What Makes a Better Binder for an ASCH Domain? A Walk Through One Design Run

The target is an ASCH domain-containing protein from an unclassified Sphingobium: MLQTPTEFPHVGSYAVFRNTKVRIQRINPNGTRLVTGITDRRKQVTATVALDQLTAYAAPEDAIELWSSARIASVHSDAFTTRDDAWADFFAWHRNVYQREPAIDKAVFARRLSDSGFRMERRRPLYAKGIRNGFGFALLDAAEMAA
The binder is a 94-residue minibinder, and its starting sequence is: SLEERFEALIAELREFAASVDDPEIRKNVEYLIEMSEEDLAKYREARRKYGPGGEKGREAEERLARAVRRAQHGKRMWRIFAEKFRAEAERRAQ

Computed backbone of the complex, before any changes:
Amino acid sequence: MLQTPTEFPHVGSYAVFRNTKVRIQRINPNGTRLVTGITDRRKQVTATVALDQLTAYAAPEDAIELWSSARIASVHSDAFTTRDDAWADFFAWHRNVYQREPAIDKAVFARRLSDSGFRMERRRPLYAKGIRNGFGFALLDAAEMAA
Amino acid sequence: SLEERFEALIAELREFAASVDDPEIRKNVEYLIEMSEEDLAKYREARRKYGPGGEKGREAEERLARAVRRAQHGKRMWRIFAEKFRAEAERRAQ
Repeated sequence: MLQTPTEFPHVGSYAVFRNTKVRIQRINPNGTRLVTGITDRRKQVTATVALDQLTAYAAPEDAIELWSSARIASVHSDAFTTRDDAWADFFAWHRNVYQREPAIDKAVFARRLSDSGFRMERRRPLYAKGIRNGFGFALLDAAEMAA
Repeated sequence: SLEERFEALIAELREFAASVDDPEIRKNVEYLIEMSEEDLAKYREARRKYGPGGEKGREAEERLARAVRRAQHGKRMWRIFAEKFRAEAERRAQ
């Protein structure tokens, strides 16, 4: 049986509130969370917030793991997603989930995805004239992105 | 030690690869194993050539630590994919 860490919003975990990384200090009986953090301008934030005012926080490595789990529809030898398309999908997904741009660039993203076990390959997809770098997976259609 | 932890992690990945029925998933797990074994070999070569101390020893330990984190991350991800795609394949067979 695989053991996975409990996702937020447990006490001690991180989340994002109004573009600030916050730590959950307490879960109140009514389901609200006391959170604390420091803004980009070094101001302390302390707030009691509803769960729907929080979004997930993840380090870049964790974000790629979450993205891959959410957005990769299949892995097989017939599938191919270019590096550029994978990056565009990750960027859009990340902004939707975390409400801010990822902290890494395309080169770092591609390297970490490859390090996770996706061999980068060179193929000529039907929609392209030239050989493209990419990975052997298919992405979900945009209409299948989480609501 | 970190080296012993990494050896154990590689062994776990090998066991996982052997348990996977889907050849497409297994192929990717085997690639992760290949990369991990290369990193372990590079670490052992660095330890043999330069010993544990100094700048070269610290650099080798840092590279090994990154390799461990990569392998741990990959193991979690591929376990999730194996389950997800196994469940999907069963639904299609209906």
All structures and outcomes here are computed, not measured: each change in binding reflects how a structure prediction model rates that variant's interface.

What happens if the starting design, the first incumbent (the best design so far), takes Y31→N on helix 2 and R79→I on helix 3? Predicted binding is far weaker, and the incumbent stays. Y31 lies against the target's G117, F118 and R119, while R79 has no steady partner there. The model no longer places the mutant with confidence, so there are no new contacts to read. A likely reason is that asparagine is too small and polar to replace tyrosine's broad aromatic ring, though R79→I changes too.

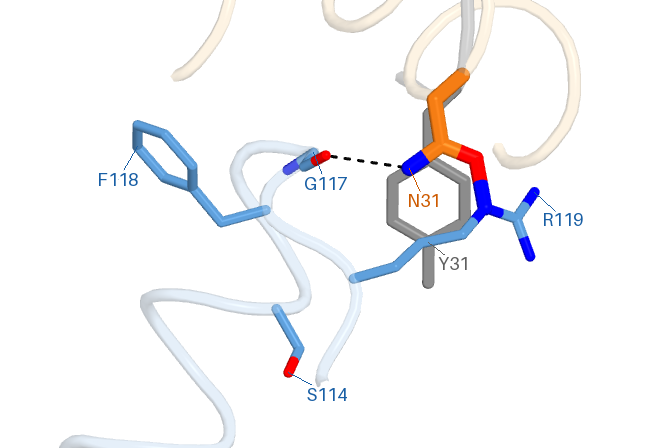
Y31→N in close-up, with the old side chain in gray, the new one in orange and the target's S114, G117, F118 and R119 in blue. Each close-up shows one of several predicted models, with close polar atoms joined by dashes; the discussion ignores those that don't recur across predictions.

Can the incumbent take four mutations together: N28→R and E34→V on helix 2, with R76→P and F85→W on helix 3? The mutant is predicted to bind far worse, so it is dropped. In the incumbent, E34 forms a salt bridge with the target's R119, R76 forms one with E65, and F85 rests against A73, S74 and V75. N28 only grazes its neighbors. The mutant has no reliable predicted pose. Valine and proline carry no charge, so losing both salt bridges probably hurts, but the four effects can't be separated.

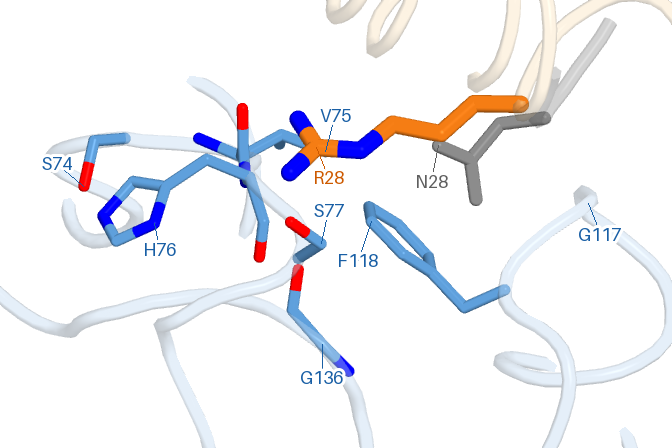
N28→R, with the variant laid onto the earlier design's pose, near the target's S74, V75, H76, S77, G117, F118 and G136.

Would two positive residues on helix 3 be better as greasy ones, through R70→V and K84→L? Computed binding goes down sharply, and the incumbent is kept. R70 sits against the target's acidic D115, and K84 hydrogen-bonds to the backbone of S69 and I72. The model finds no dependable placement for the mutant. Neither valine nor leucine can offer a charge or a side-chain hydrogen bond, which plausibly explains the drop, though not how the two mutations share it.

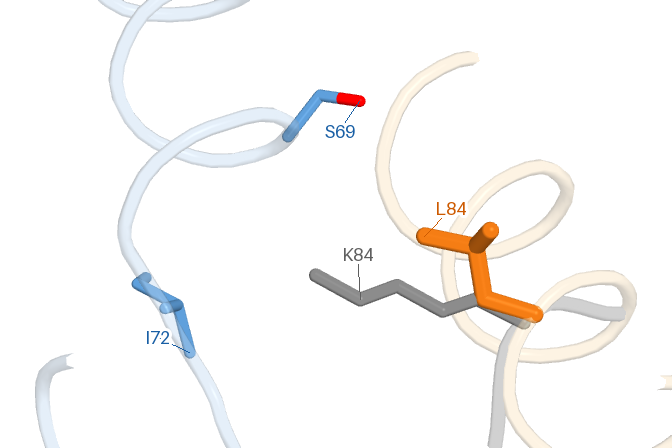
K84→L, with the variant laid onto the earlier design's pose, beside the target's S69 and I72.

How does helix 2 cope with E24→P, I25→V, K27→Y and Y31→M at once? This is predicted to diminish binding by a large margin, and the incumbent stands. E24 touches the target's H76 and S77 and hydrogen-bonds to S77, including its backbone. Y31 covers G117, F118 and R119, while I25 and K27 make only slight contact. The mutant's pose is too uncertain to show what replaces these contacts. Proline tends to disrupt helices, so E24→P is a reasonable suspect, but Y31→M also removes an aromatic ring.

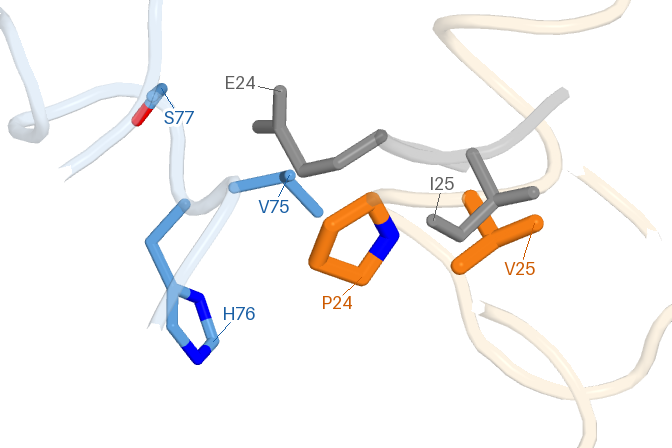
E24→P and I25→V near the target's V75, H76 and S77.

What if M35→K on helix 2 is paired with F81→L on helix 3? Predicted binding is stronger, and this mutant becomes the incumbent. M35 rests on the target's D115; K35 forms a salt bridge with it. F81 lies against S68, I72 and F118, whereas the smaller L81 makes only light contact with S68, S69 and F118. Elsewhere, H73 gains a hydrogen bond to the backbone of E61 and R76 a salt bridge with D62, while E24 loses its hydrogen bonds to S77. The new opposite-charge pair at D115 may help, but the mutations are not tested apart.

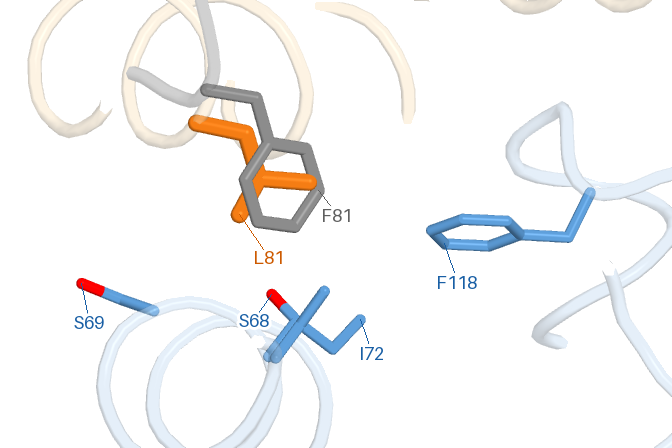
F81→L beside the target's S68, S69, I72 and F118.

Does the new incumbent tolerate N28→V on helix 2 and K84→M on helix 3? Computed binding falls steeply, and the incumbent is unchanged. N28 has only slight contact with the target's G117 and F118, but K84 hydrogen-bonds to the backbone of S69 and I72. No trustworthy pose emerges for the mutant. Methionine has no charge and can't stand in for lysine's hydrogen bonding, which may account for much of the loss, although N28→V could contribute.

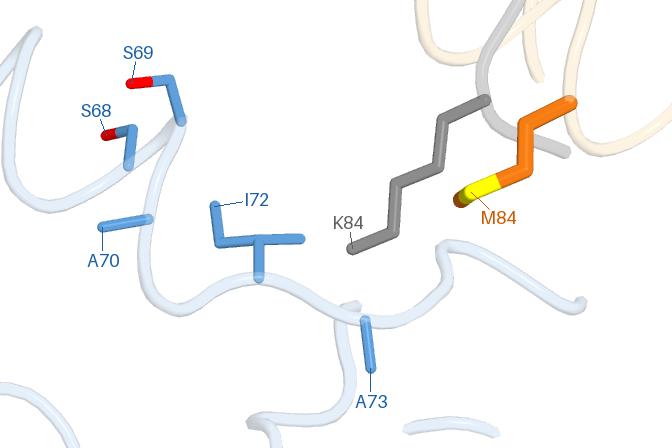
K84→M near the target's S68, S69, A70, I72 and A73.

Could helix 2 do better with E24→Q and N28→L? The mutant is predicted to bind far worse and is set aside. E24 lies against the target's V75, H76 and S77, and N28 lightly meets G117 and F118. With the mutant's placement unresolved, the contacts don't show why it fails. Glutamine is close to glutamate in size but lacks its negative charge, and leucine replaces a polar side chain with a greasy one; either change could matter.

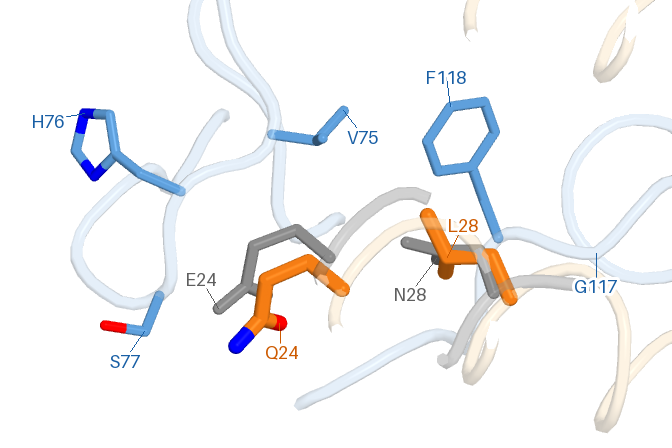
E24→Q and N28→L near the target's V75, H76, S77, G117 and F118.

What do larger rings bring, with Y31→W and K35→Y on helix 2, and H73→Y and G74→S on helix 3? Predicted binding is much weaker, and the incumbent remains. Y31 covers the target's G117, F118 and R119, K35 pairs with D115, and H73 contacts E61 and hydrogen-bonds to its backbone and to S116. G74 sits lightly by S116. The model can't settle the mutant on the target. Swapping K35 for tyrosine gives up a positive charge facing D115, one possible cause among four mutations.

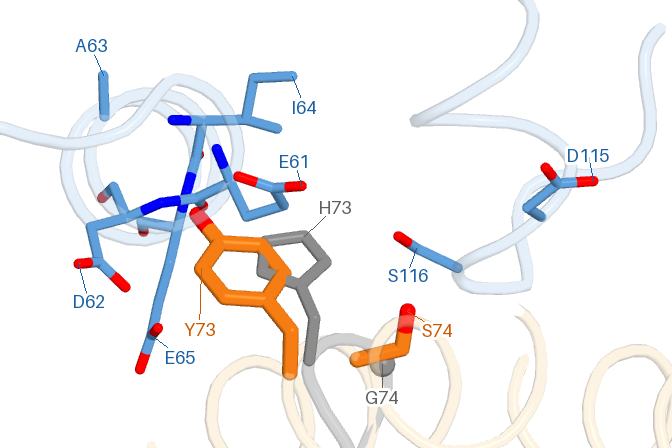
H73→Y and G74→S, with the variant laid onto the earlier design's pose, near the target's E61, D62, A63, I64, E65, D115 and S116.

Do two modest mutations on helix 3, G74→A and M77→I, shift anything? Computed binding is about the same, so the incumbent stays. A74 makes fuller contact with the target's S116 than G74 does. I77 keeps F118 and meets E65, but gives up M77's contacts with S68 and S116. H73 also loses its hydrogen bond to the backbone of E61, while L81 settles more firmly against F118. These gains and losses may roughly cancel.

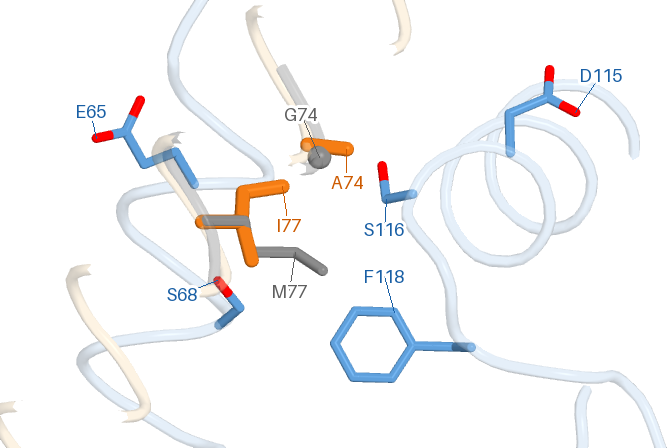
M77→I and G74→A, with the old binder laid onto the new pose, near the target's E65, S68, D115, S116 and F118.

What comes of E24→D and K35→M on helix 2, joined by H73→F and M77→L on helix 3? Predicted binding is stronger, and this mutant is the new incumbent. D24 stays by the target's V75 and H76 and hydrogen-bonds to the backbone of S77. M35 still touches D115, without the salt bridge. F73 trades H73's hydrogen bonds for contact with E61, I64, E65 and S116, and L77 keeps S68 and F118. A nonpolar ring beside I64 is a plausible gain, but the credit belongs to the set of four.

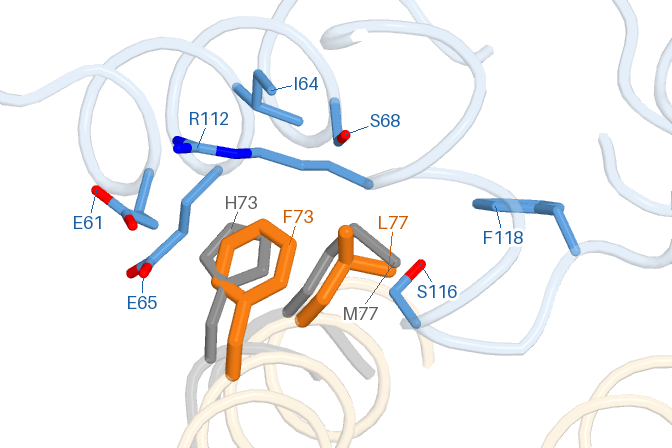
H73→F and M77→L near the target's E61, I64, E65, S68, R112, S116 and F118.

Can the incumbent give up an aromatic ring on helix 3 through F85→S, alongside N28→T on helix 2? This is predicted to diminish binding severely, and the incumbent holds. F85 rests against the target's A73, S74 and V75, while N28 has only faint contact with G117 and F118. The mutant lacks a pose worth interpreting. Serine is small and polar, so it probably leaves much of that loop uncovered, though N28→T may add to the damage.

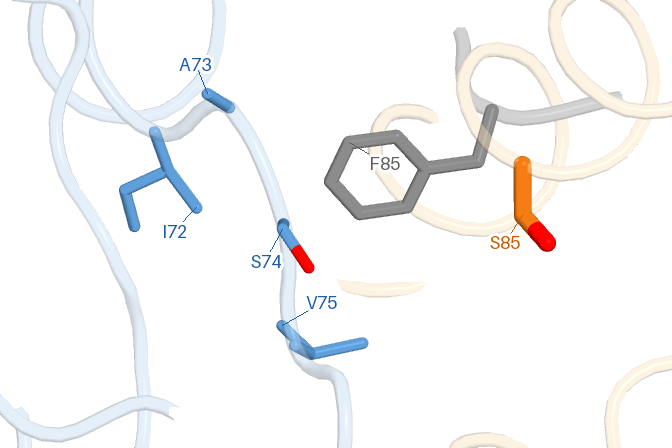
F85→S beside the target's I72, A73, S74 and V75.

What if D24→Y on helix 2 meets L77→R on helix 3? Computed binding drops by a wide margin, and the incumbent is retained. D24 touches the target's V75 and H76 and hydrogen-bonds to the backbone of S77; L77 lies against S68 and F118. The predicted placement is lost. Arginine puts a charge where a greasy side chain meets F118, and tyrosine is far bulkier than aspartate, so both are suspects.

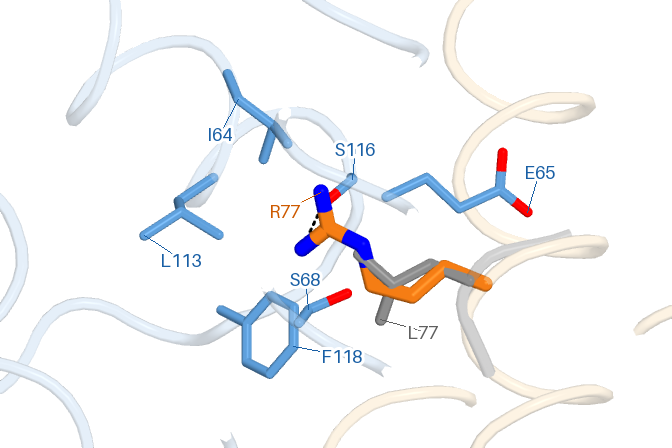
L77→R near the target's I64, E65, S68, L113, S116 and F118.

Is L32→I on helix 2 acceptable alongside F85→D on helix 3? The mutant is predicted to bind far worse, leaving the incumbent in place. L32 sits against the target's S116, and F85 against A73, S74 and V75. Nothing reliable can be read from the mutant's pose. Aspartate swaps a large nonpolar ring for a small charged group, which makes F85→D the likelier culprit; leucine and isoleucine are much closer in character.

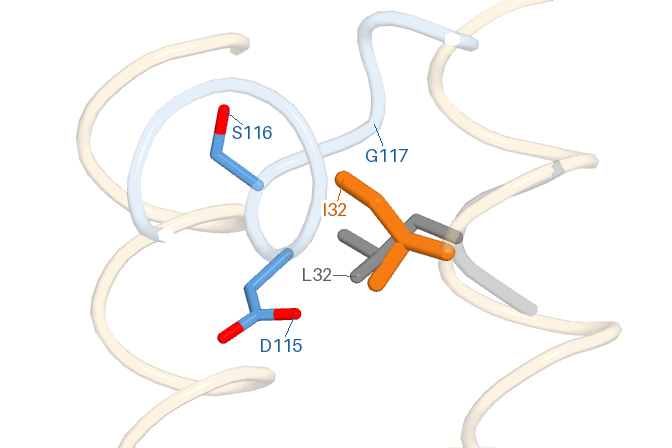
L32→I, with the variant laid onto the earlier design's pose, near the target's D115, S116 and G117.

How does helix 3 respond to G74→S and R76→D? Predicted binding is weaker, though not drastically, and the incumbent stays. S74 gains fuller contact with the target's S116. R76 forms a salt bridge with E65, whereas D76 places a like charge near it. L77 picks up E65 and S69, but F73 loses I64 and S116. Repulsion between two acids is the simplest explanation, with the share due to G74→S unknown.

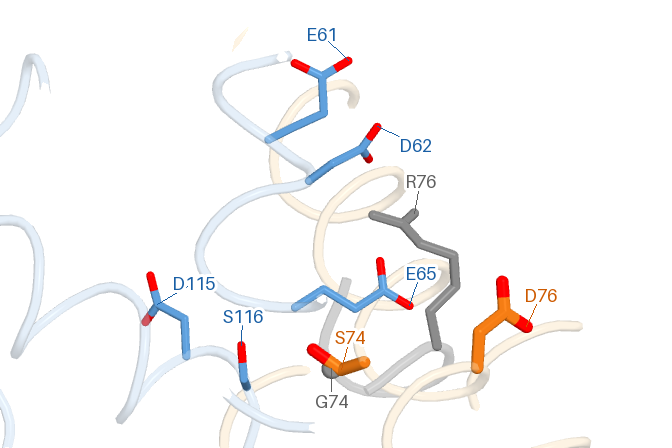
R76→D and G74→S near the target's E61, D62, E65, D115 and S116.

Do two conservative mutations, I25→V on helix 2 and R70→K on helix 3, make a difference? Predicted binding is stronger, and the mutant becomes the incumbent. V25 grazes the target's V75 just as I25 does, and K70 keeps both the contact and the salt bridge that R70 makes with D115. The only listed change is a loss: I80 no longer touches S69. The contacts therefore don't explain the gain. They do show that lysine can preserve the charge pairing.

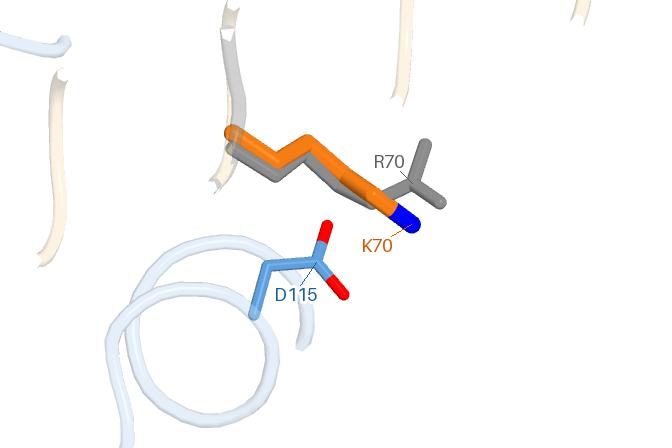
R70→K beside the target's D115.

What follows from enlarging one side chain and removing another, with V25→W on helix 2 and F73→G on helix 3? The mutant is predicted to bind worse, and the incumbent stays. W25 makes firmer contact with the target's V75, and D24 gains S77. But F73's contacts with E61, I64 and S116 shrink to a faint touch on E65, and L77 loses F118. Glycine has no side chain to fill the space, so the lost ring may outweigh what tryptophan adds.

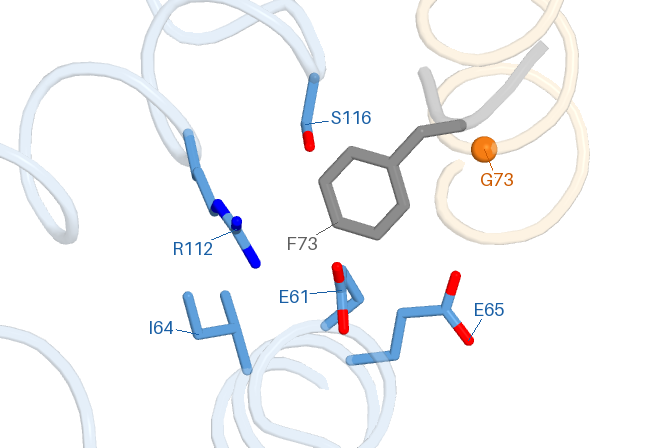
F73→G near the target's E61, I64, E65, R112 and S116.

The best design overall is therefore the mutant carrying I25→V and R70→K, predicted to bind far better than the start: SLEERFEALIAELREFAASVDDPDVRKNVEYLIEMSEEDLAKYREARRKYGPGGEKGREAEERLARAVRKAQFGKRLWRILAEKFRAEAERRAQ

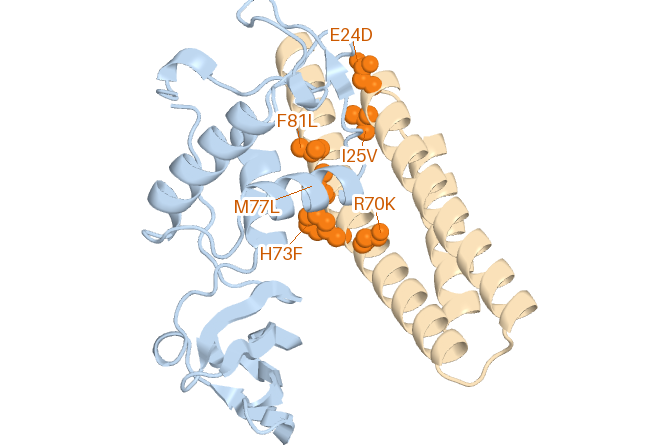
The whole final complex, with the target in pale blue, the binder in pale orange and the side chains that differ from the start as orange spheres.

So what does this target want from a binder? Every mutant here combines at least two mutations, so these lessons are what the predictions favor, not proof about single residues.

They favor charges matched to the target's. K84 hydrogen-bonds to the backbone of S69 and I72, and both greasy replacements come with large losses. A positive residue at 70 suits D115: lysine serves, while valine appears in a failing pair. R76 suits E65, and E34 suits R119; mutants that lose these pairings are predicted to bind worse. Position 35 is more flexible, since lysine and methionine both appear in improved designs.

They also favor well-placed nonpolar surface. Y31 covers G117, F118 and R119, and asparagine, methionine and tryptophan all arrive with large losses. F85 covers A73, S74 and V75, where tryptophan, serine and aspartate fare no better. Phenylalanine at 73 and leucine at 77 and 81 all enter with improvements. W78, which meets V75 and F118, is never varied, so its importance is untested.

Avoid an acid facing E65, a charge at 77, and a polar replacement for F85. Be wary at 28, where arginine, valine, leucine and threonine all sit in failing mutants despite N28's slight contacts. At 24, a short acid is the safer choice: aspartate enters with an improvement, while proline, glutamine and tyrosine accompany large losses.